Scientist: The target is ribosome-binding factor A from Granulibacter bethesdensis: MSSRPPSSSGPAGIPKGAPSQRQLRVAEEIRHVLAGVFARQEFRDPELATTTFTINEVRISPDLKHATVFISRLGSSEIEPLLPNLKRVATYLRGEVAKVMRLRYAPELHFQPDSALEYAMHVDSLLRRPEVKRDLDE

The starting antibody Fv, each chain numbered sequentially, is: VH: QVQLVQSGAEVKKPGASVKVSCKASGYNFFLSIINWMRQAPGQGLEWMGWISPFYGATTYADKFQGRVTFTLDTSISTAYMELSRLRSDDTAVYYCARADIFSLYFAYWGQGTLVTVSS VL: DVVMTQSPLSLPVTLGQPASISCRSSQSLLSKYGLTFLHWYLQKPGQSPQLLIYLVSNRASGVPDRFSGSGSGTDFTLKISRVEAEDVGVYYCMQSVDLPFTFGQGTKLEIK

A model of the two together, with the target as the first chain:
């Protein structure tokens, strides 16, 4: 089984579950903003302040209220021990996103290791099964 | 701690509909993919489909397409499964289970809701 | 649909002895992204299923180390090194490599 059948599907030619153009633009802008904030390394937390991070990808919910931030650290060290530290600064980072992007409502940020991208790609592949879209396109 | 609490058992007549609720607590609801399974008496588990607030996506197994609807009420962290045009072979325990948005195994299950379809 | 076949379907075991359950899939459970989406659940009598093993060999939180999983491709095994009374129930393998997600038929483990 692939995609949802289209009893009341979204716009023609767009698979259900796929991110919109707006979602993609907002996610990339958040990634860019966060990359800048992390590059300055101005955290009070000493473990965050001494670590170089890469913001690999950002994904955002359709209502634009939640964002998942896939993050890694430079070198071979695992990111998982720092996830609690990142969670503690998430509200600060949300504020930086809101300020730079001039948003009335900034999304809640949820940090995940970049290793979770393999799972996310698999989920995306299942959501992008456009059997209904393929039938319509042919 | 993560909990999924389902609504109570229901008895329905053939042709009716049933709506089962699944209230989540102990984690951020938007980081979930809620999966629905059922288990007929003495039988194995059957996946019915999934719904994700994060992805804005819902998928139904082909067997249930046209009869099942999954919905969410995010204000109370609750997922719903509605099955219509009930038949006697829809008698089963219905389960919700949580996967996080990046994993497709079910770490947390509701307690189950028995739906009995009889005349 | 991916067909999941468990063996045996009934498994009487003497307390303290090892047990082994086989799960076979009709196609490879290795995704193109490098993960093998095969999981094991235990449904104790009167309870909902609980996760035991995810991604072939990883024990879920709180699962004793007498449980182990192995396998690759289409052939997988769940082992219990020493069966205890609390292990009674029905064991299911599940694949999540392709839709619809499918379960094996279940293996009912009982103490002799």
């Amino acid at each position: 089984m692939s995609s949802r059948p289209p009893s009341s599907s979204g716009p023609a030619g767009i698979p259900k579950g796929a991110p919109s153009q707006r979602q993609l633009r907002v996610a990339e802008e958040i990634r860019h903003v966060l990359a800048g904030v992390f590059a300055r390394q101005e955290f009070r937390d000493p473990e965050l302040a001494t670590t170089t991070f890469t913001i690999n990808e950002v994904r955002i919910s359709p209502d634009l209220k939640h964002a998942t931030v896939f993050i890694s650290r430079l070198g071979s060290s695992e990111i998982e021990p720092l996830l609690p530290n990142l969670k503690r600064v998430a509200t600060y980072l949300r504020g930086e996103v809101a300020k730079v992007m001039r948003l009335r409502y900034a999304p809640e940020l949820h940090f995940q290791p970049d290793s979770a991208l393999e799972y996310a790609m698999h989920v995306d592949s299942l959501l992008r099964r456009p059997e209904v879209k393929r039938d319509l396109d042919e | 701690q993560v909990q999924l609490v389902q609504s109570g058992a229901e008895v329905k007549k053939p042709g009716a509909s049933v709506k089962v609720s699944c209230k989540a607590s102990g984690y951020n609801f938007f980081l979930s993919i809620i999966n629905w399974m059922r288990q007929a008496p003495g039988q194995g588990l059957e996946w019915m489909g999934w719904i994700s607030p994060f992805y804005g996506a819902t998928t139904y197994a082909d067997k249930f397409q046209g009869r099942v609807t999954f919905t969410l009420d995010t204000s109370i962290s609750t997922a719903y499964m509605e099955l219509s045009r009930l038949r006697s072979d829809d008698t089963a325990v219905y389960y919700c289970a949580r996967a996080d948005i990046f994993s497709l195994y079910f770490a947390y299950w509701g307690q189950g809701t028995l739906v009995t379809v009889s005349s | 649909d991916v067909v999941m076949t468990q063996s045996p379907l009934s498994l009487p075991v003497t307390l303290g002895q090892p047990a082994s359950i086989s799960c076979r899939s009709s196609q490879s459970l290795l995704s193109k992204y490098g993960l093998t989406f095969l999981h094991w659940y235990l449904q104790k009598p009167g309870q909902s299923p609980q996760l035991l093993i995810y991604l072939v060999s990883n024990r879920a939180s709180g699962v004793p180390d007498r449980f182990s999983g192995s396998g690759s491709g289409t052939d997988f095994t769940l082992k219990i090194s020493r069966v205890e009374a609390e292990d009674v129930g029905v064991y299911y393998c599940m694949q999540s490599v392709d839709l619809p997600f499918t379960f094996g038929q279940g293996t009912k483990l009982e103490i002799k």

All structures and outcomes here are computed predictions, not measurements.

The first trial is VL L99I, in CDR-L3, where leucine rests on target Leu126. What happens?

Colleague: The prediction hardly moves, so the starting design remains our template. Isoleucine meets target Arg129 and Arg134 instead, apparently an even trade.

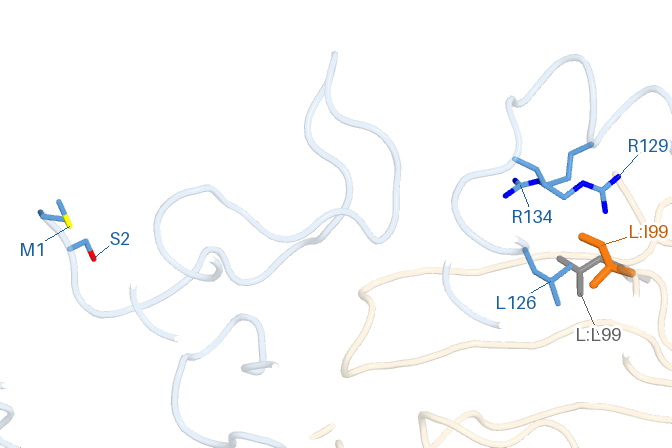
VL L99I, old side chain gray and new orange, with target residues including Leu126, Arg129 and Arg134 in blue. Each close-up shows one of several predicted models, with close polar atoms joined by dashes; the text counts only contacts that most of the models share.

Scientist: And VH F102L + VL D98Q? The CDR-H3 phenylalanine touches target Thr68, Phe70, Gln112 and Ala120; the aspartate salt-bridges target Arg129.

Colleague: A slight predicted loss. Leucine trades target Thr68 and Ala120 for Ala116, and neutral glutamine gives up the bridge. Either could be responsible.

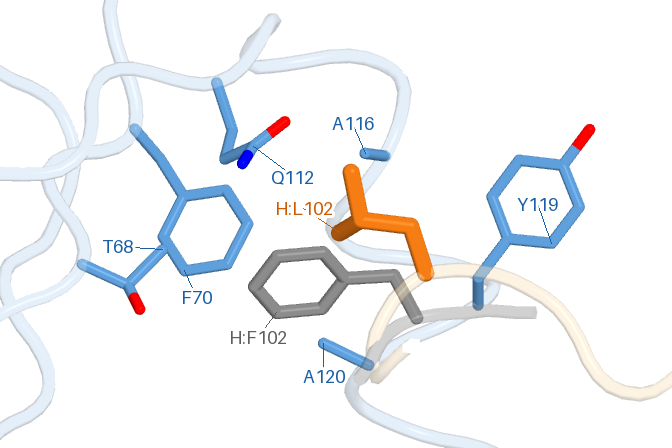
VH F102L with target Thr68, Phe70, Gln112, Ala116 and Ala120.

Scientist: What about VH N28Y + VL Y33M? The CDR-H1 asparagine hydrogen-bonds to target Glu108; the CDR-L1 tyrosine lies against target Met121 and His122.

Colleague: They roughly tie with the template in silico. Both replacements preserve those contacts, which may explain it, although VH Tyr28 also bonds to target His110.

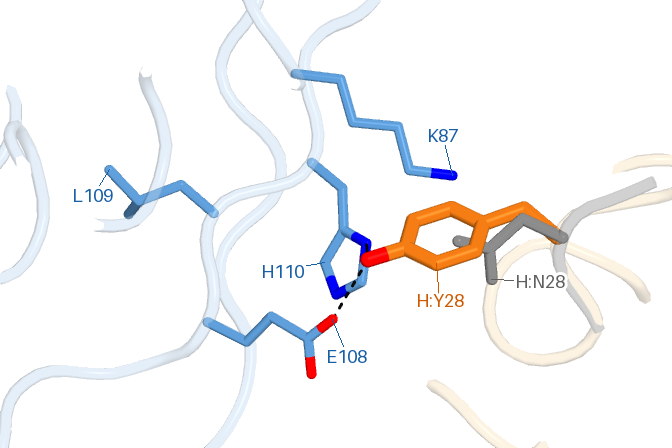
VH N28Y near target Glu108 and His110, the old binder overlaid on the new pose.

Scientist: VH P53Y changes a CDR-H2 proline with no steady target contact. How does it fare?

Colleague: The modelled interaction gets much stronger, and this becomes the template. The pose shifts, and tyrosine hydrogen-bonds to target Asp63 while pressing against it and His66. Its hydroxyl and ring probably anchor this polar patch as proline cannot.

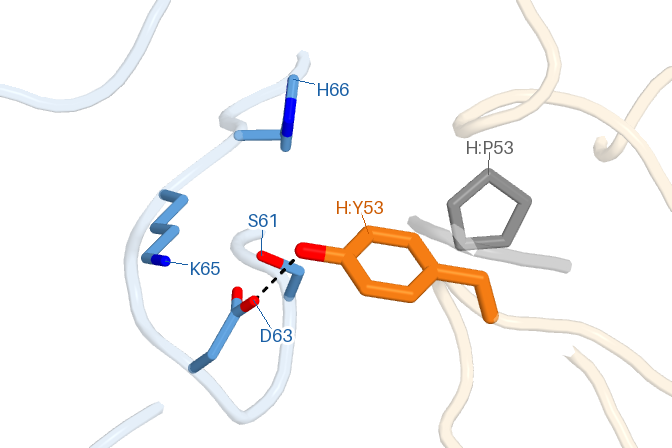
VH P53Y with target Asp63 and His66.

Scientist: Next is VH I101Y + L104F, in CDR-H3. Isoleucine grazes target Thr68 and Val123; leucine contacts target His122 and Val123.

Colleague: That pair underperforms in silico. Tyrosine reaches target Arg59 and Phe70, and phenylalanine meets target Val123 and Leu126. The pose moves, so fitting both rings here may disturb other contacts.

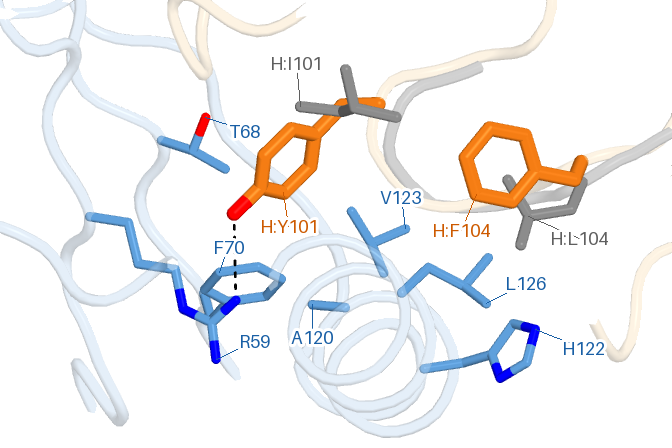
VH I101Y + L104F with target Arg59, Phe70, Val123 and Leu126.

Scientist: And VH Y53P + T58I + I101L? Tyrosine holds target Asp63 and His66, threonine has no stable partner, and isoleucine only skims the target.

Colleague: A large predicted loss. Positions 53 and 58 make no lasting contact, and leucine's contacts are faint. Losing the tyrosine anchor is the likeliest cause, given its effect alone.

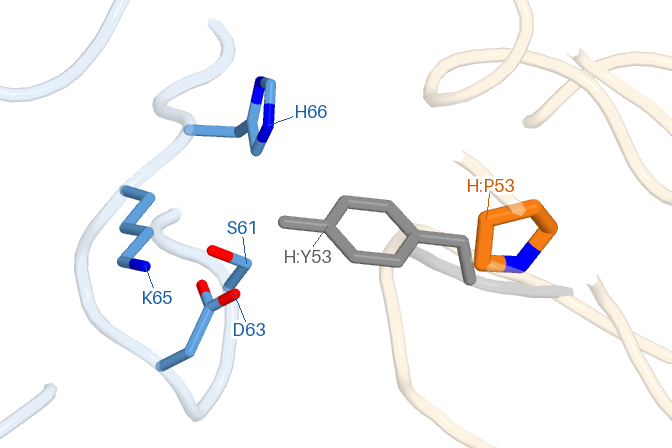
VH Y53P with target Asp63 and His66.

Scientist: What of VH I101Y + VL Y33R? The isoleucine brushes target Thr68 and Val123; the old tyrosine covers target Met121 and His122.

Colleague: They come out ahead in the prediction and join the template. VH Tyr101 meets target Gln112, while VL Arg33 retains target Met121. Arginine may suit the nearby acidic target Glu118, but neither edit is isolated.

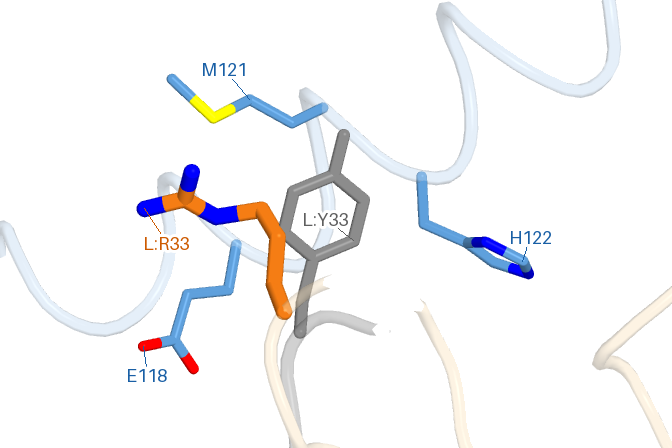
VL Y33R with target Glu118, Met121 and His122.

Scientist: What does VL D98Q do alone, replacing the aspartate paired with target Arg129?

Colleague: The modelled interaction holds steady, and the template stays. Glutamine merely grazes target Leu126, suggesting the salt bridge is dispensable.

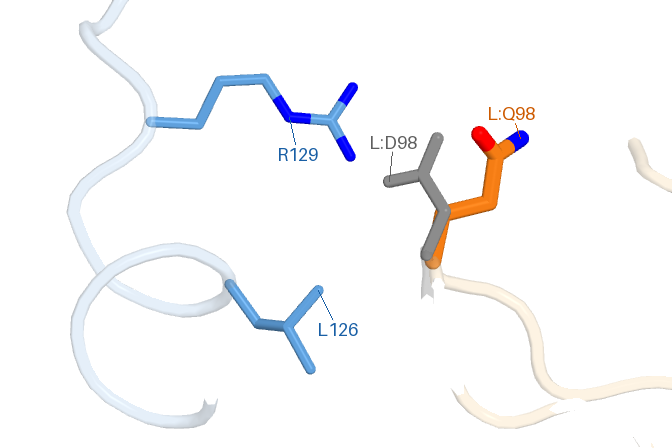
VL D98Q with target Leu126 and Arg129.

Scientist: And VH L104I + VL D98Q? Here leucine touches target Val123, and aspartate has that same bridge.

Colleague: No real predicted change, so neither is kept. Isoleucine contacts target His122 instead and the bridge disappears. One aliphatic side chain seems to substitute for another along this helix.

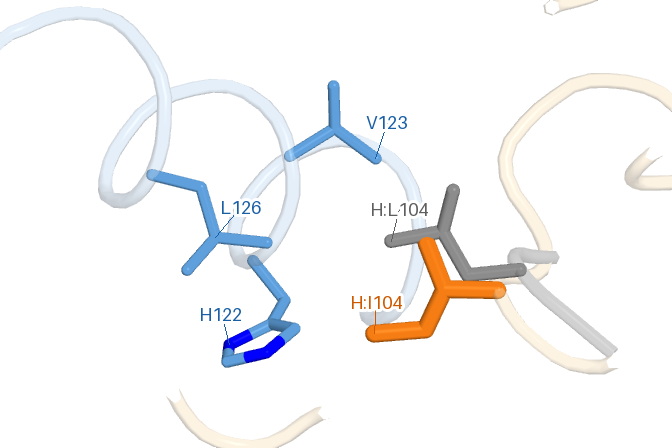
VH L104I with target His122, Val123 and Leu126.

Scientist: VH Y105L replaces a CDR-H3 tyrosine that lightly brushes target Tyr119. The result?

Colleague: The modelled interaction gets weaker. Leucine finds no steady partner, but so faint a lost contact explains little. The effect may be indirect, since VH Ile33, Phe54 and Tyr55 also lose contacts.

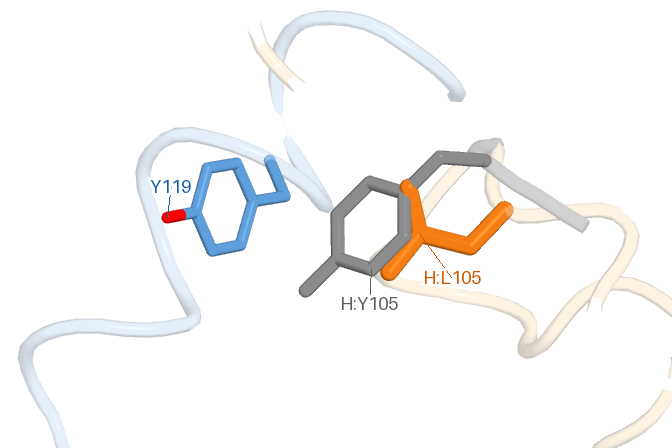
VH Y105L with target Tyr119.

Scientist: How about VL R33W + F37V, in CDR-L1? Arginine touches target Met121; phenylalanine sits against target Tyr119 and His122.

Colleague: This comes out behind in the prediction. Tryptophan spans target Met121, His122 and Ser125, but valine scarcely reaches His122. Valine may be too short, or the lost charge may matter.

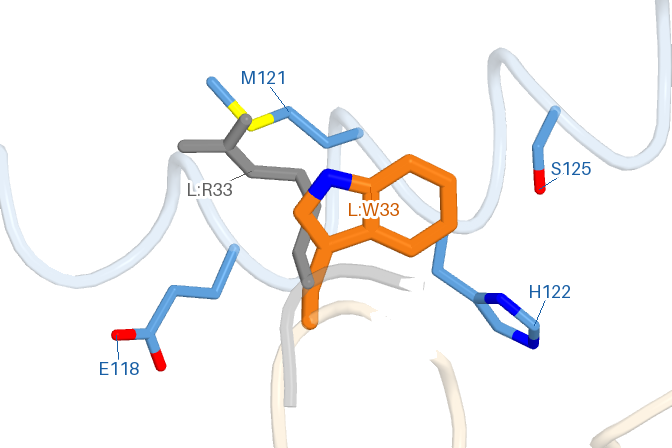
VL R33W with target Glu118, Met121, His122 and Ser125.

Scientist: Then VH T58I + VH A99P + VL F37L? Threonine skims target Lys16, alanine in CDR-H3 has no steady contact, and phenylalanine meets target Tyr119 and His122.

Colleague: A predicted gain, and all three enter the template. Leucine keeps target His122, proline makes no lasting contact, and isoleucine settles against target Ile14. VH Ile51 and Tyr53 also engage that target loop, so hydrophobic packing there may help, though the credit cannot be divided.

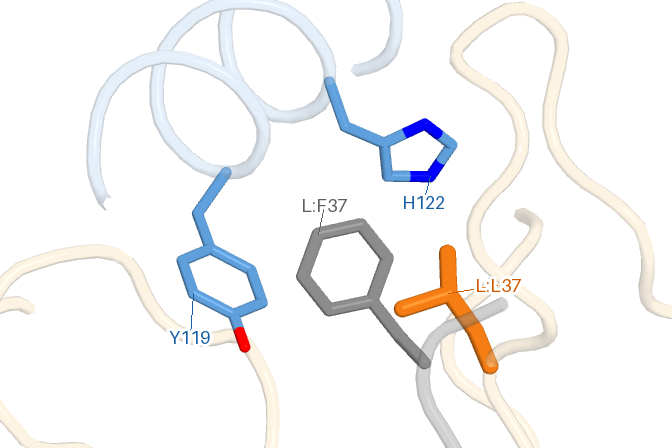
VL F37L with target Tyr119 and His122.

Scientist: What about VH F29L + L104F? The CDR-H1 phenylalanine lacks a regular target partner; the leucine touches target His122 and Val123.

Colleague: It slightly underperforms in silico. VH Leu29 stays unengaged and VH Phe104 adds target Tyr119, which VH Tyr105 loses. The neighbouring rings may compete.

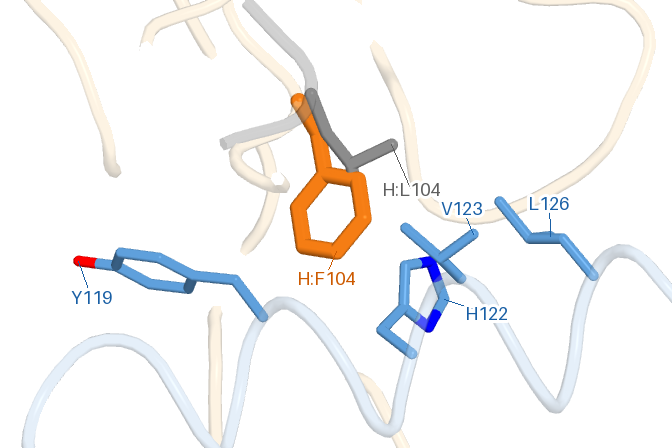
VH L104F with target Tyr119, His122 and Val123.

Scientist: And VH Y53P + Y101L? The first tyrosine engages target Pro15, Asp63 and His66, the second target Gln112.

Colleague: The modelled interaction gets far weaker. The pose shifts; leucine retains target Gln112, but proline only brushes target Pro62. That again points to the missing anchor.

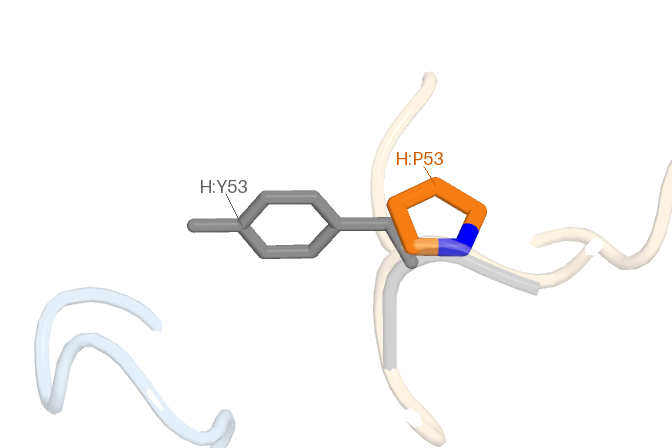
VH Y53P, with the old binder overlaid on the new pose.

Scientist: Next is VH L104Y + VL L99Y. The VH leucine contacts target His122 and Val123, the VL leucine target Leu126.

Colleague: A predicted loss. Both tyrosines keep those partners and add others, yet VH Trp50, Tyr55 and Ala57 lose contacts with the target helix. Both new rings touch target Leu126 and may crowd it.

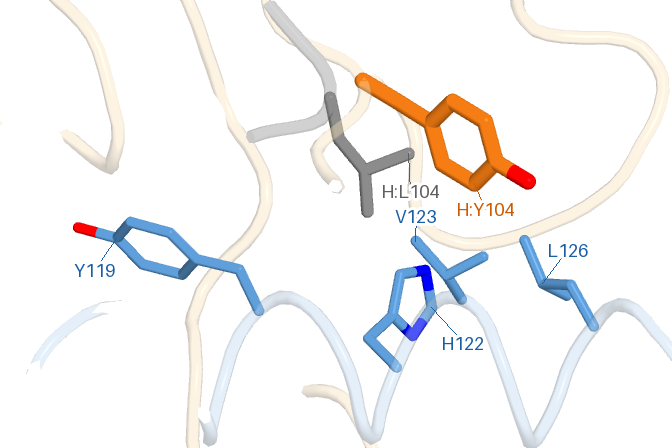
VH L104Y with target His122, Val123 and Leu126.

Scientist: And VH L104F + Y105S? Leucine lies on target His122 and Val123, tyrosine on target Tyr119.

Colleague: This pair outperforms the template in silico and is kept. Phenylalanine covers target Glu118, Tyr119 and His122, while serine has no steady contact. Both earlier designs with L104F retain VH Tyr105, so a small neighbour plausibly makes room for the ring, although their other edits cloud the comparison.

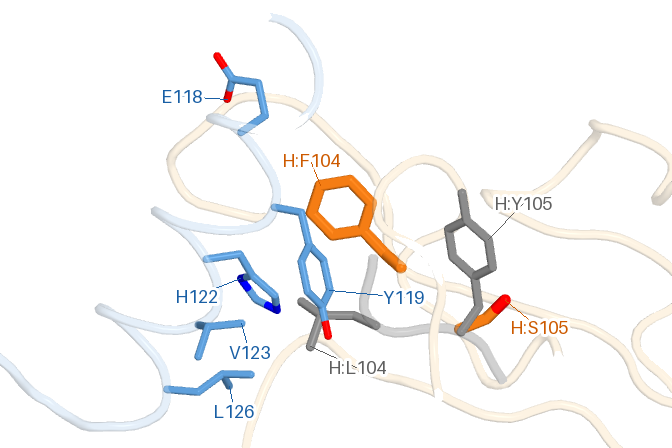
VH L104F + Y105S with target Glu118, Tyr119 and His122.

Scientist: Which design is best overall?

Colleague: That last one, far ahead of the start in the prediction. It carries VH P53Y + T58I + A99P + I101Y + L104F + Y105S and VL Y33R + F37L.

Its sequence is: VH: QVQLVQSGAEVKKPGASVKVSCKASGYNFFLSIINWMRQAPGQGLEWMGWISYFYGAITYADKFQGRVTFTLDTSISTAYMELSRLRSDDTAVYYCARPDYFSFSFAYWGQGTLVTVSS VL: DVVMTQSPLSLPVTLGQPASISCRSSQSLLSKRGLTLLHWYLQKPGQSPQLLIYLVSNRASGVPDRFSGSGSGTDFTLKISRVEAEDVGVYYCMQSVDLPFTFGQGTKLEIK

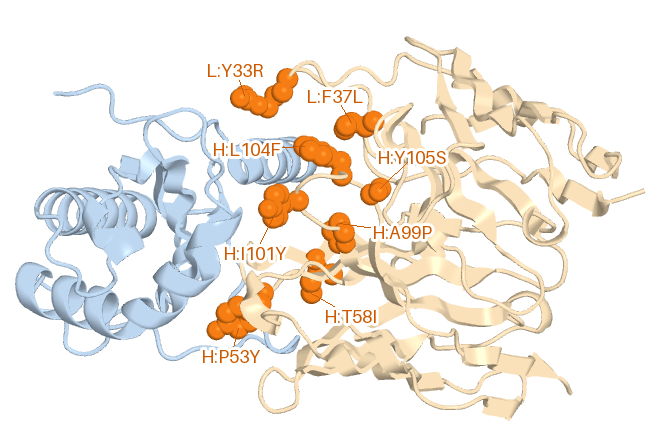
The final complex, target pale blue and binder pale orange, with side chains changed from the start as orange spheres.

Scientist: What does this target want from a binder?

Colleague: Most clearly, the predictions favor tyrosine at VH 53, bonding to target Asp63 and resting against His66, with aromatic VH Phe54 covering the adjoining strands. Hydrophobic VH Ile51 and Ile58 meet target Ile14.

Along the target helix, they favor mostly nonpolar packing: VH Tyr101 and Phe104 around target Tyr119, VL Leu37 on target His122, and VH Trp50 and Tyr55 near target Leu127. VL Arg33 supplies a positive charge that ends up salt-bridged to target Glu118. The edits here arrive in groups, so their individual value is less certain.

Avoid proline at VH 53, and be wary of adding several rings at once or of placing one at VH 104 beside a bulky VH 105. Extra contacts alone do not ensure a predicted gain.